# Interface mutations in a minibinder against a bacterial HAD family phosphatase

## The starting interface

The starting design was a 91-residue minibinder modelled against a bacterial HAD family phosphatase. All structures and binding effects described here were predicted by computation, and none was measured experimentally.

Target sequence: MKRESGQLFKAALFDFDGVIVHSTPIHLDGWAHAYRALFQREIDVDLLQTLVGQSTVEIGTLLAKQSGKPEARSELTRHKAKYVLENLASIPLIPGVGEFIIRLTAARIPYGIASNAPRAFLESALTRHQLPHAFYLGLEDYAHPKPHPEPYLKGAKKLSWDEHSHHEIAVFEDSVHGVQSALKAEMIAIGVCSQHTPDILKKAGAFYCIEDFLDYKLLETHFAL

Starting binder sequence: MASDDDVEIDAEVEFGGFKSTIEGVTASEAKLLMIAMHIFIADVDDEEDKKELLKIAEEVFEEIVEERREEARRRGRGGRRRRVRGRRRRR

Structure prediction before any mutation:
Amino acid sequence: MKRESGQLFKAALFDFDGVIVHSTPIHLDGWAHAYRALFQREIDVDLLQTLVGQSTVEIGTLLAKQSGKPEARSELTRHKAKYVLENLASIPLIPGVGEFIIRLTAARIPYGIASNAPRAFLESALTRHQLPHAFYLGLEDYAHPKPHPEPYLKGAKKLSWDEHSHHEIAVFEDSVHGVQSALKAEMIAIGVCSQHTPDILKKAGAFYCIEDFLDYKLLETHFAL
Amino acid sequence: MASDDDVEIDAEVEFGGFKSTIEGVTASEAKLLMIAMHIFIADVDDEEDKKELLKIAEEVFEEIVEERREEARRRGRGGRRRRVRGRRRRR
């Protein structure tokens, strides 16, 4: 039996990758495309799924070895990268996040975006999805990106919350580094399990976790919606 | 006013300690390079891995830009528009 939460947030800060946009599928598609293009073979989809969370170098090394051509790692990585860059328009929103942001806006609950991504990436995606936003901060806005607390501290300042209790701010994060950044800023992290299990994010200090933003009833109990 | 894609600039891009100077690019092309660098190294900690991936990102970026410029030249030649002359240079 899950206990009822009494936490009521007055503001929100959003990570971008894995919280607003869901980029994991295009990276997996990129590797599948690259493998087919270079080796004229289909990759095992179950194998690709096991690689989520590994670095580009680790994945490229493994796939080149699986192909029987370990020396092809760099060329495979080039093909994958080209595919991803040519298909940025196909990166979707995390389910329900657009509607949730519209609800925050309608309720006049302050919110914004703080990401380690460059502003160019944020601007492109926000424009493409026609997503309302009060402000966004990107990599260029910080001396110290996540897991340092600076991104979320600057977000609090943009919210006009630098003089309020930061525990009133909900931070939606999908990564261990991002949860750590939120906690160091004395904010409450809500894990978005777009790439990690709830256990991983809770161990990092997430208050609780959601799979996506479709559970409006649960989200509304934490905000005055 | 002139669109960002009507003007070529020399861009200096810095990401994760890596620095690249790219000549004769449009604003849209410079933004693409920033996105490429993010995609490749956002979750990479090892410095040698970062250097390798950034080199690949720059090479892929140049390939994409050249392909787009070549398509613009083809559109200008057979009832297609010709893009502003000048290939992007590396160094």
């Amino acid at each position: 039996m899950k206990r009822e939460s009494g936490q009521l947030f007055k503001a929100a800060l959003f990570d971008f990758d894995g919280v607003i946009v869901h980029s994991t599928p295009i990276h997996l598609d990129g590797w599948a495309h690259a493998y087919r293009a270079l080796f004229q073979r289909e990759i095992d989809v179950d194998l690709l799924q096991t690689l989520v969370g590994q670095s580009t170098v680790e994945i490229g090394t493994l796939l080149a070895k699986q192909s029987g051509k370990p020396e092809a790692r760099s060329e495979l990585t080039r093909h994958k990268a080209k595919y991803v860059l040519e298909n940025l328009a196909s990166i979707p929103l995390i389910p329900g996040v657009g509607e949730f942001i519209i609800r925050l806006t309608a309720a006049r609950i302050p919110y914004g975006i703080a990401s380690n991504a460059p502003r160019a990436f944020l601007e492109s995606a926000l424009t493409r999805h026609q997503l309302p936003h009060a402000f966004y901060l990107g990599l260029e806005d910080y001396a110290h990106p996540k897991p340092h607390p600076e991104p979320y501290l600057k977000g609090a300042k943009k919210l006009s919350w630098d003089e309020h209790s930061h525990h009133e701010i909900a931070v939606f994060e999908d990564s261990v580094h991002g949860v750590q950044s939120a906690l160091k800023a004395e904010m409450i992290a809500i894990g978005v399990c777009s790439q990690h299990t709830p256990d991983i994010l809770k161990k990092a200090g997430a208050f609780y976790c959601i799979e996506d933003f479709l559970d409006y009833k649960l989200l509304e109990t934490h905000f005055a919606l | 006013m002139a669109s960002d894609d009507d003007v070529e600039i020399d861009a200096e891009v810095e990401f994760g300690g890596f620095k690249s100077t790219i000549e004769g690019v449009t604003a849209s092309e410079a933004k693409l390079l920033m996105i490429a660098m993010h995609i490749f190294i956002a979750d990479v900690d090892d410095e040698e891995d970062k250097k390798e991936l950034l080199k690949i990102a720059e090479e892929v970026f140049e390939e994409i830009v050249e392909e787009r410029r070549e398509e613009a030249r083809r559109r200008g030649r057979g009832g297609r528009r010709r893009r502003v002359r000048g290939r992007r240079r590396r160094r």

Two binder helices formed most of the interface. In helix 1, H38 hydrogen-bonded to target D17 and lay against A117, P118 and F121, while binder I35, A36, I39 and F40 covered a hydrophobic patch including target A81, V84, L85 and L88. Helix 2 placed D49 and L53 beside target V57, then followed the target helix from R73 to E86, making salt bridges through binder E52, E63 and E67.

Each step mutated the incumbent, the best design up to that point, and was judged against it.

## Helix 1 and the base of helix 2

Step 1, H38Y+L54F, was expected to enhance affinity and became the incumbent. Binder Y38 kept the contacts with target A117, P118 and F121 but lacked the hydrogen bond to D17 in this model. Its larger ring may have suited that mostly nonpolar surface. Position 54 had no consistent target contact before or after, although the two mutations were not tested separately.

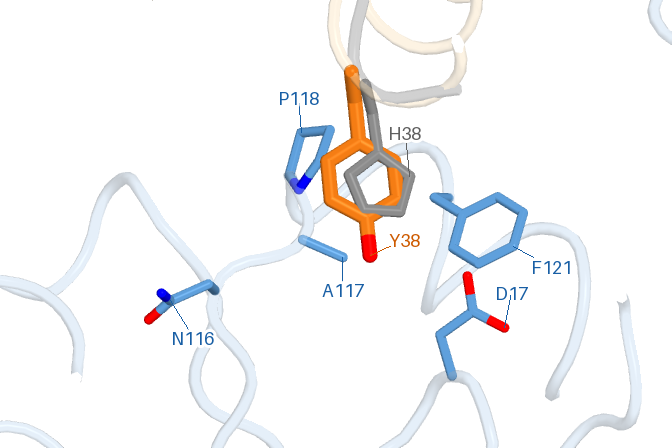
H38Y beside target D17, A117, P118 and F121, with the old side chain in gray, the new one in orange and target residues in blue. Here and below, any dashes link polar atoms that lie close in one sampled model; the text counts only contacts that most of the models share.

Step 2, K31Y+D49Q, gave much lower predicted affinity. Binder position 31 still met target A120 and position 49 still met target V57, but binder I35 lost its contact with A120. Disturbed packing or the removal of two charges could have contributed, and neither mutation could be singled out.

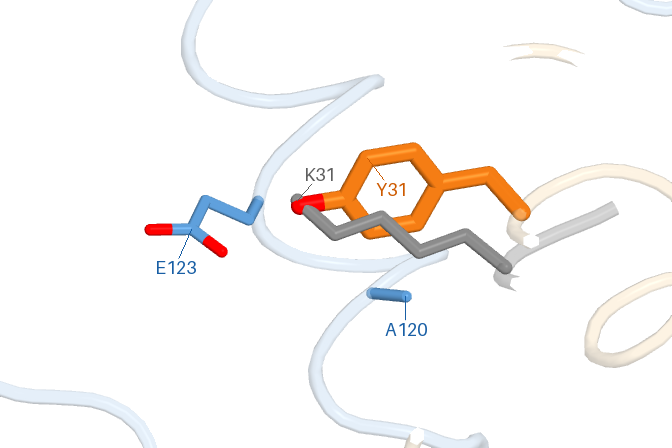
K31Y near target A120 and E123.

In step 3, Y38D was expected to reduce affinity greatly. The aspartate reached only target P118, giving up A117 and F121, and binder M34 also lost contact with P118. A short, charged side chain was probably a poor substitute for a ring on this surface, particularly near the acidic target D17.

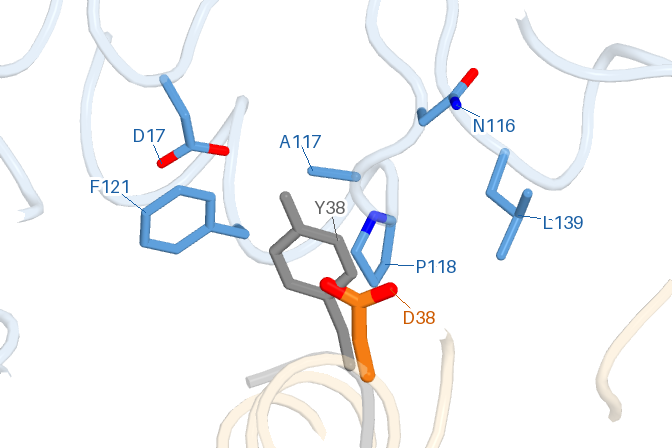
Y38D with target D17, A117, P118 and F121.

With Y38M+I39Y in step 4, predicted affinity was much lower. Binder M38 retained target A117 and P118 but not F121. Whereas binder I39 had only grazed target H27, V84 and L88, Y39 rested against H27 and F121 and hydrogen-bonded to D17. These new contacts may have failed to make up for the ring at position 38, or the bulk at 39 may have carried its own cost.

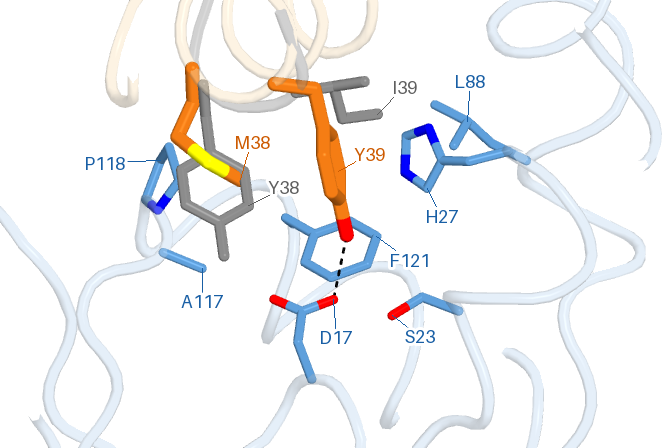
Y38M+I39Y among target D17, H27, A117, P118 and F121.

## Around target V57 and L85

Step 5, L32D+D49T, was expected to reduce affinity. Binder position 32 stayed at the fringe of target L85 and L88, and T49 kept the contact with target V57, but binder F40 lost a contact with target L85. A carboxylate beside two leucines was a plausible liability, though its effect could not be separated from that of D49T.

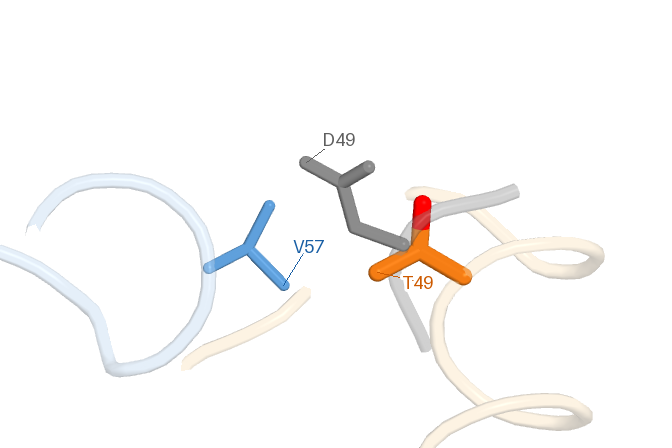
D49T next to target V57.

Step 6 introduced D49I alone, and predicted affinity was much lower. Isoleucine met target V57 as aspartate had, so the contacts did not explain the loss. The position may have favored a polar side chain despite its nonpolar neighbor.

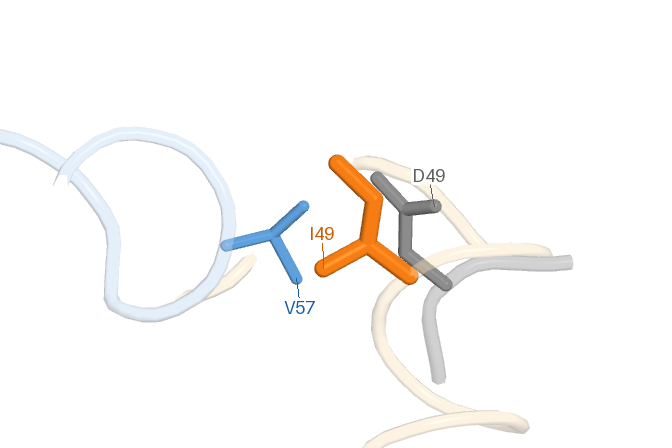
D49I next to target V57.

In step 7, L53Q gave higher predicted affinity and joined H38Y+L54F in the incumbent. Binder Q53 stayed against target V57 but no longer touched T56. Meanwhile, D43 in the binder's loop gained a hydrogen bond to target T56, binder V44 reached target V57, and binder I64 regained a contact with target K82 that had been lost in step 1. Replacing the branched leucine may have let the loop settle closer to the target.

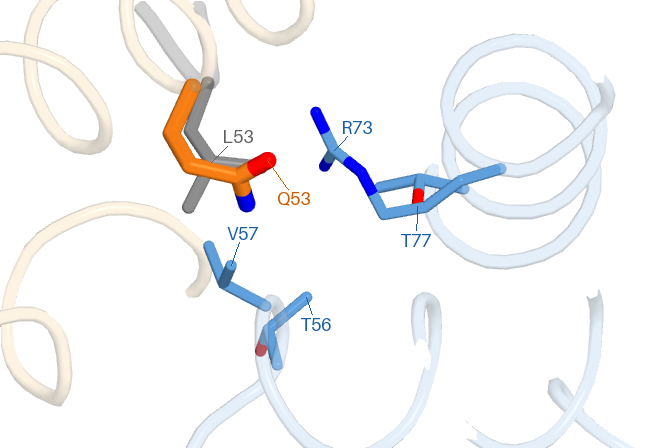
L53Q with target T56, V57, R73 and T77.

## Helix 1 and the periphery

Step 8, A27E, left predicted affinity about the same and was not kept. Neither side chain engaged the target consistently. A salt bridge appeared between binder K31 and target E123, without evident benefit.

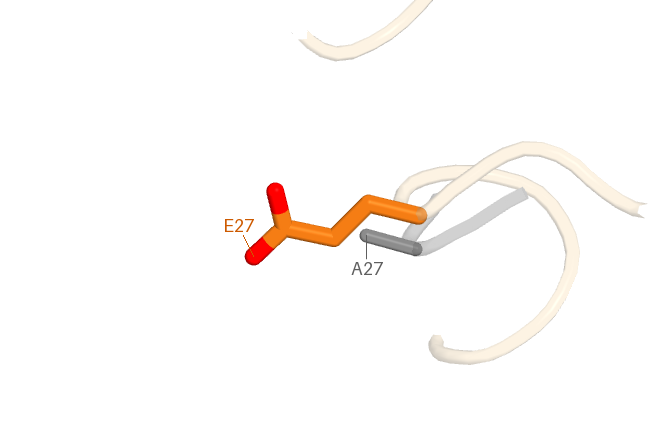
A27E, with no target residue near enough to be drawn.

Step 9, L32M+A36Y, was expected to reduce affinity substantially. Binder M32 lost the marginal contacts with target L85 and L88, while Y36 lay against L85 as alanine had. Binder I39 and F40 gained contacts with target L88 and V84, respectively, so added contacts did not guarantee a better fit. Tyrosine may have been too large for the alanine's place, but it was not tested alone.

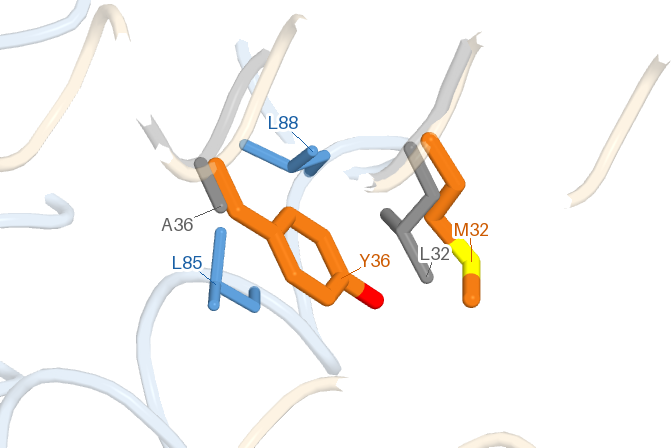
L32M+A36Y opposite target L85 and L88.

With R75S in step 10, predicted affinity was essentially unchanged, and the incumbent stood. Binder position 75 made no lasting target contact with either residue. The salt bridge from binder K31 to target E123 appeared here too, suggesting that it was not specific to A27E.

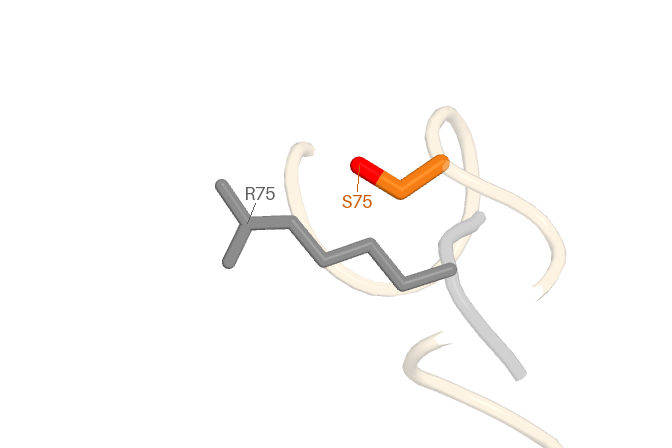
R75S, with no target residue within drawing range.

## The target helix from R73 to E86 and its surroundings

Step 11, E52L, was expected to leave affinity about the same and was not adopted. Binder E52 had formed a salt bridge with target R73 and a hydrogen bond with S74, whereas leucine only brushed both. Those polar bonds may have offered little net gain, as often happens when water competes for the same groups.

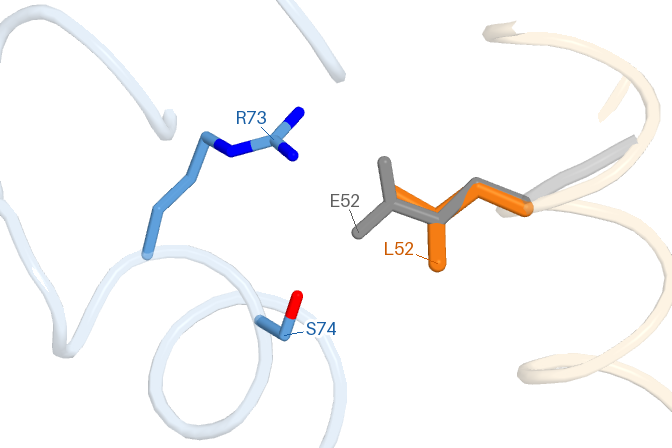
E52L beside target R73 and S74.

In step 12, I64V produced no clear change in predicted affinity, and I64 was retained. The shorter valine lost target K82 and E86 but still touched L85. The extra reach of isoleucine therefore seemed dispensable.

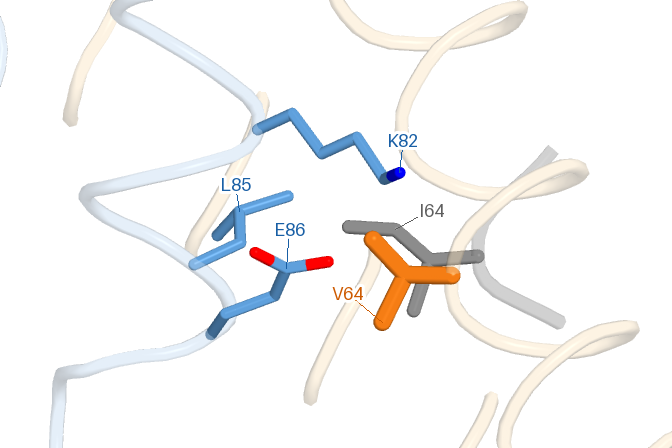
I64V facing target K82, L85 and E86.

Step 13, D49K, left predicted affinity similar and was not carried forward. Lysine preserved the contact with target V57, and binder Q53 gained a hydrogen bond to target R73. A negative charge at position 49 was apparently unnecessary in this incumbent. The contrast with D49I fitted a preference for polar residues, although that mutation had been tested before L53Q was present.

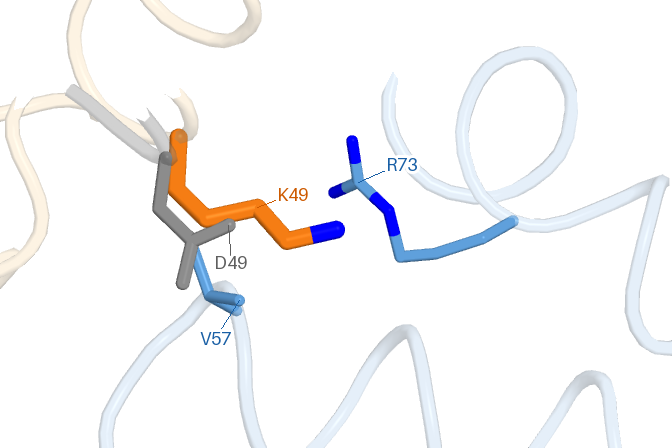
D49K with target V57 and R73.

Step 14, V84D in the binder, was expected to have little effect on affinity and was set aside. This loop position had no stable contact with the target as either valine or aspartate, consistent with the neutral result.

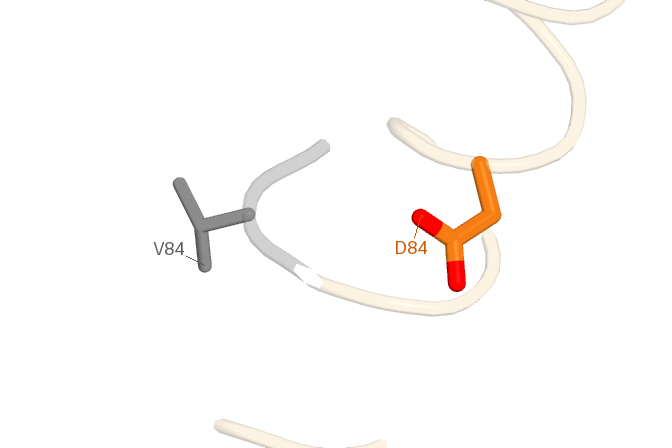
Binder V84D, with the old binder overlaid on the new pose and no target residue close enough to be drawn.

In step 15, F40L was expected to enhance affinity and entered the incumbent. Leucine kept the contact with target A81. Binder L32 and I35 gained contacts with target L85, and binder I39 with target H27, while binder I64 lost target E86. The smaller hydrophobic side chain may have allowed helix 1 to sit more snugly.

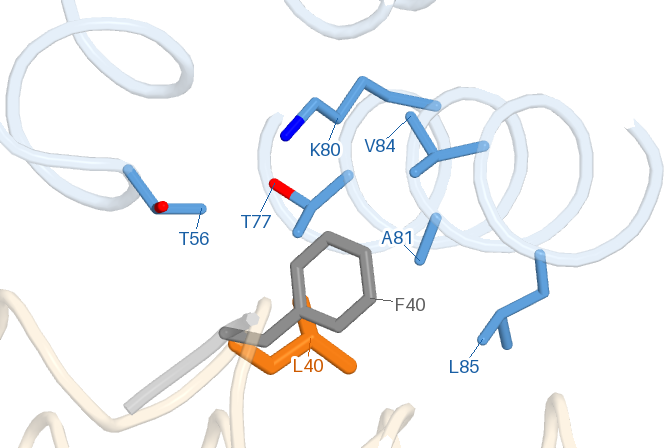
F40L among target T56, T77, A81, V84 and L85.

## The interface as a whole

The best design carried H38Y+F40L+L53Q+L54F, and its predicted affinity was much higher than that of the starting design.

Final binder sequence: MASDDDVEIDAEVEFGGFKSTIEGVTASEAKLLMIAMYILIADVDDEEDKKEQFKIAEEVFEEIVEERREEARRRGRGGRRRRVRGRRRRR

Its interface was modelled with confidence. In this model, binder Y38 did hydrogen-bond to target D17, as did binder D43 to target T56 and binder Q53 to target R73.

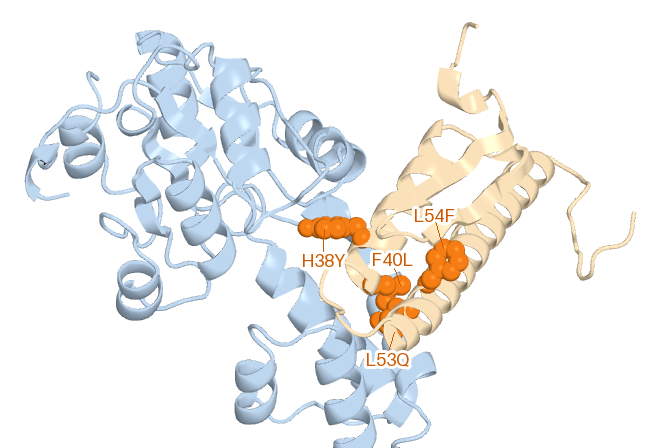
The final complex, with the target in pale blue, the binder in pale orange and side chains that differ from the start as orange spheres.

The predictions favored a binder with an aromatic ring at position 38, covering target A117, P118 and F121, with a polar group within reach of D17. Against target A81, V84, L85 and L88, they favored aliphatic side chains, supplied by binder L32, I35, A36, I39 and L40. Near target T56 and V57, they favored glutamine at binder position 53, accompanied by loop contacts from D43 and V44, and accepted either aspartate or lysine at 49. Binder I56 and V60 lined the target helix around R78 but were never varied, while positions 27, 52, 64, 75 and 84 tolerated the mutations tried.

The clearest things to avoid were aspartate at binder position 38 and isoleucine at 49. Tyrosine at 31, 36 or 39, methionine at 38 and aspartate at 32 also warranted caution, although each was linked to lower predicted affinity only as one of a pair of mutations.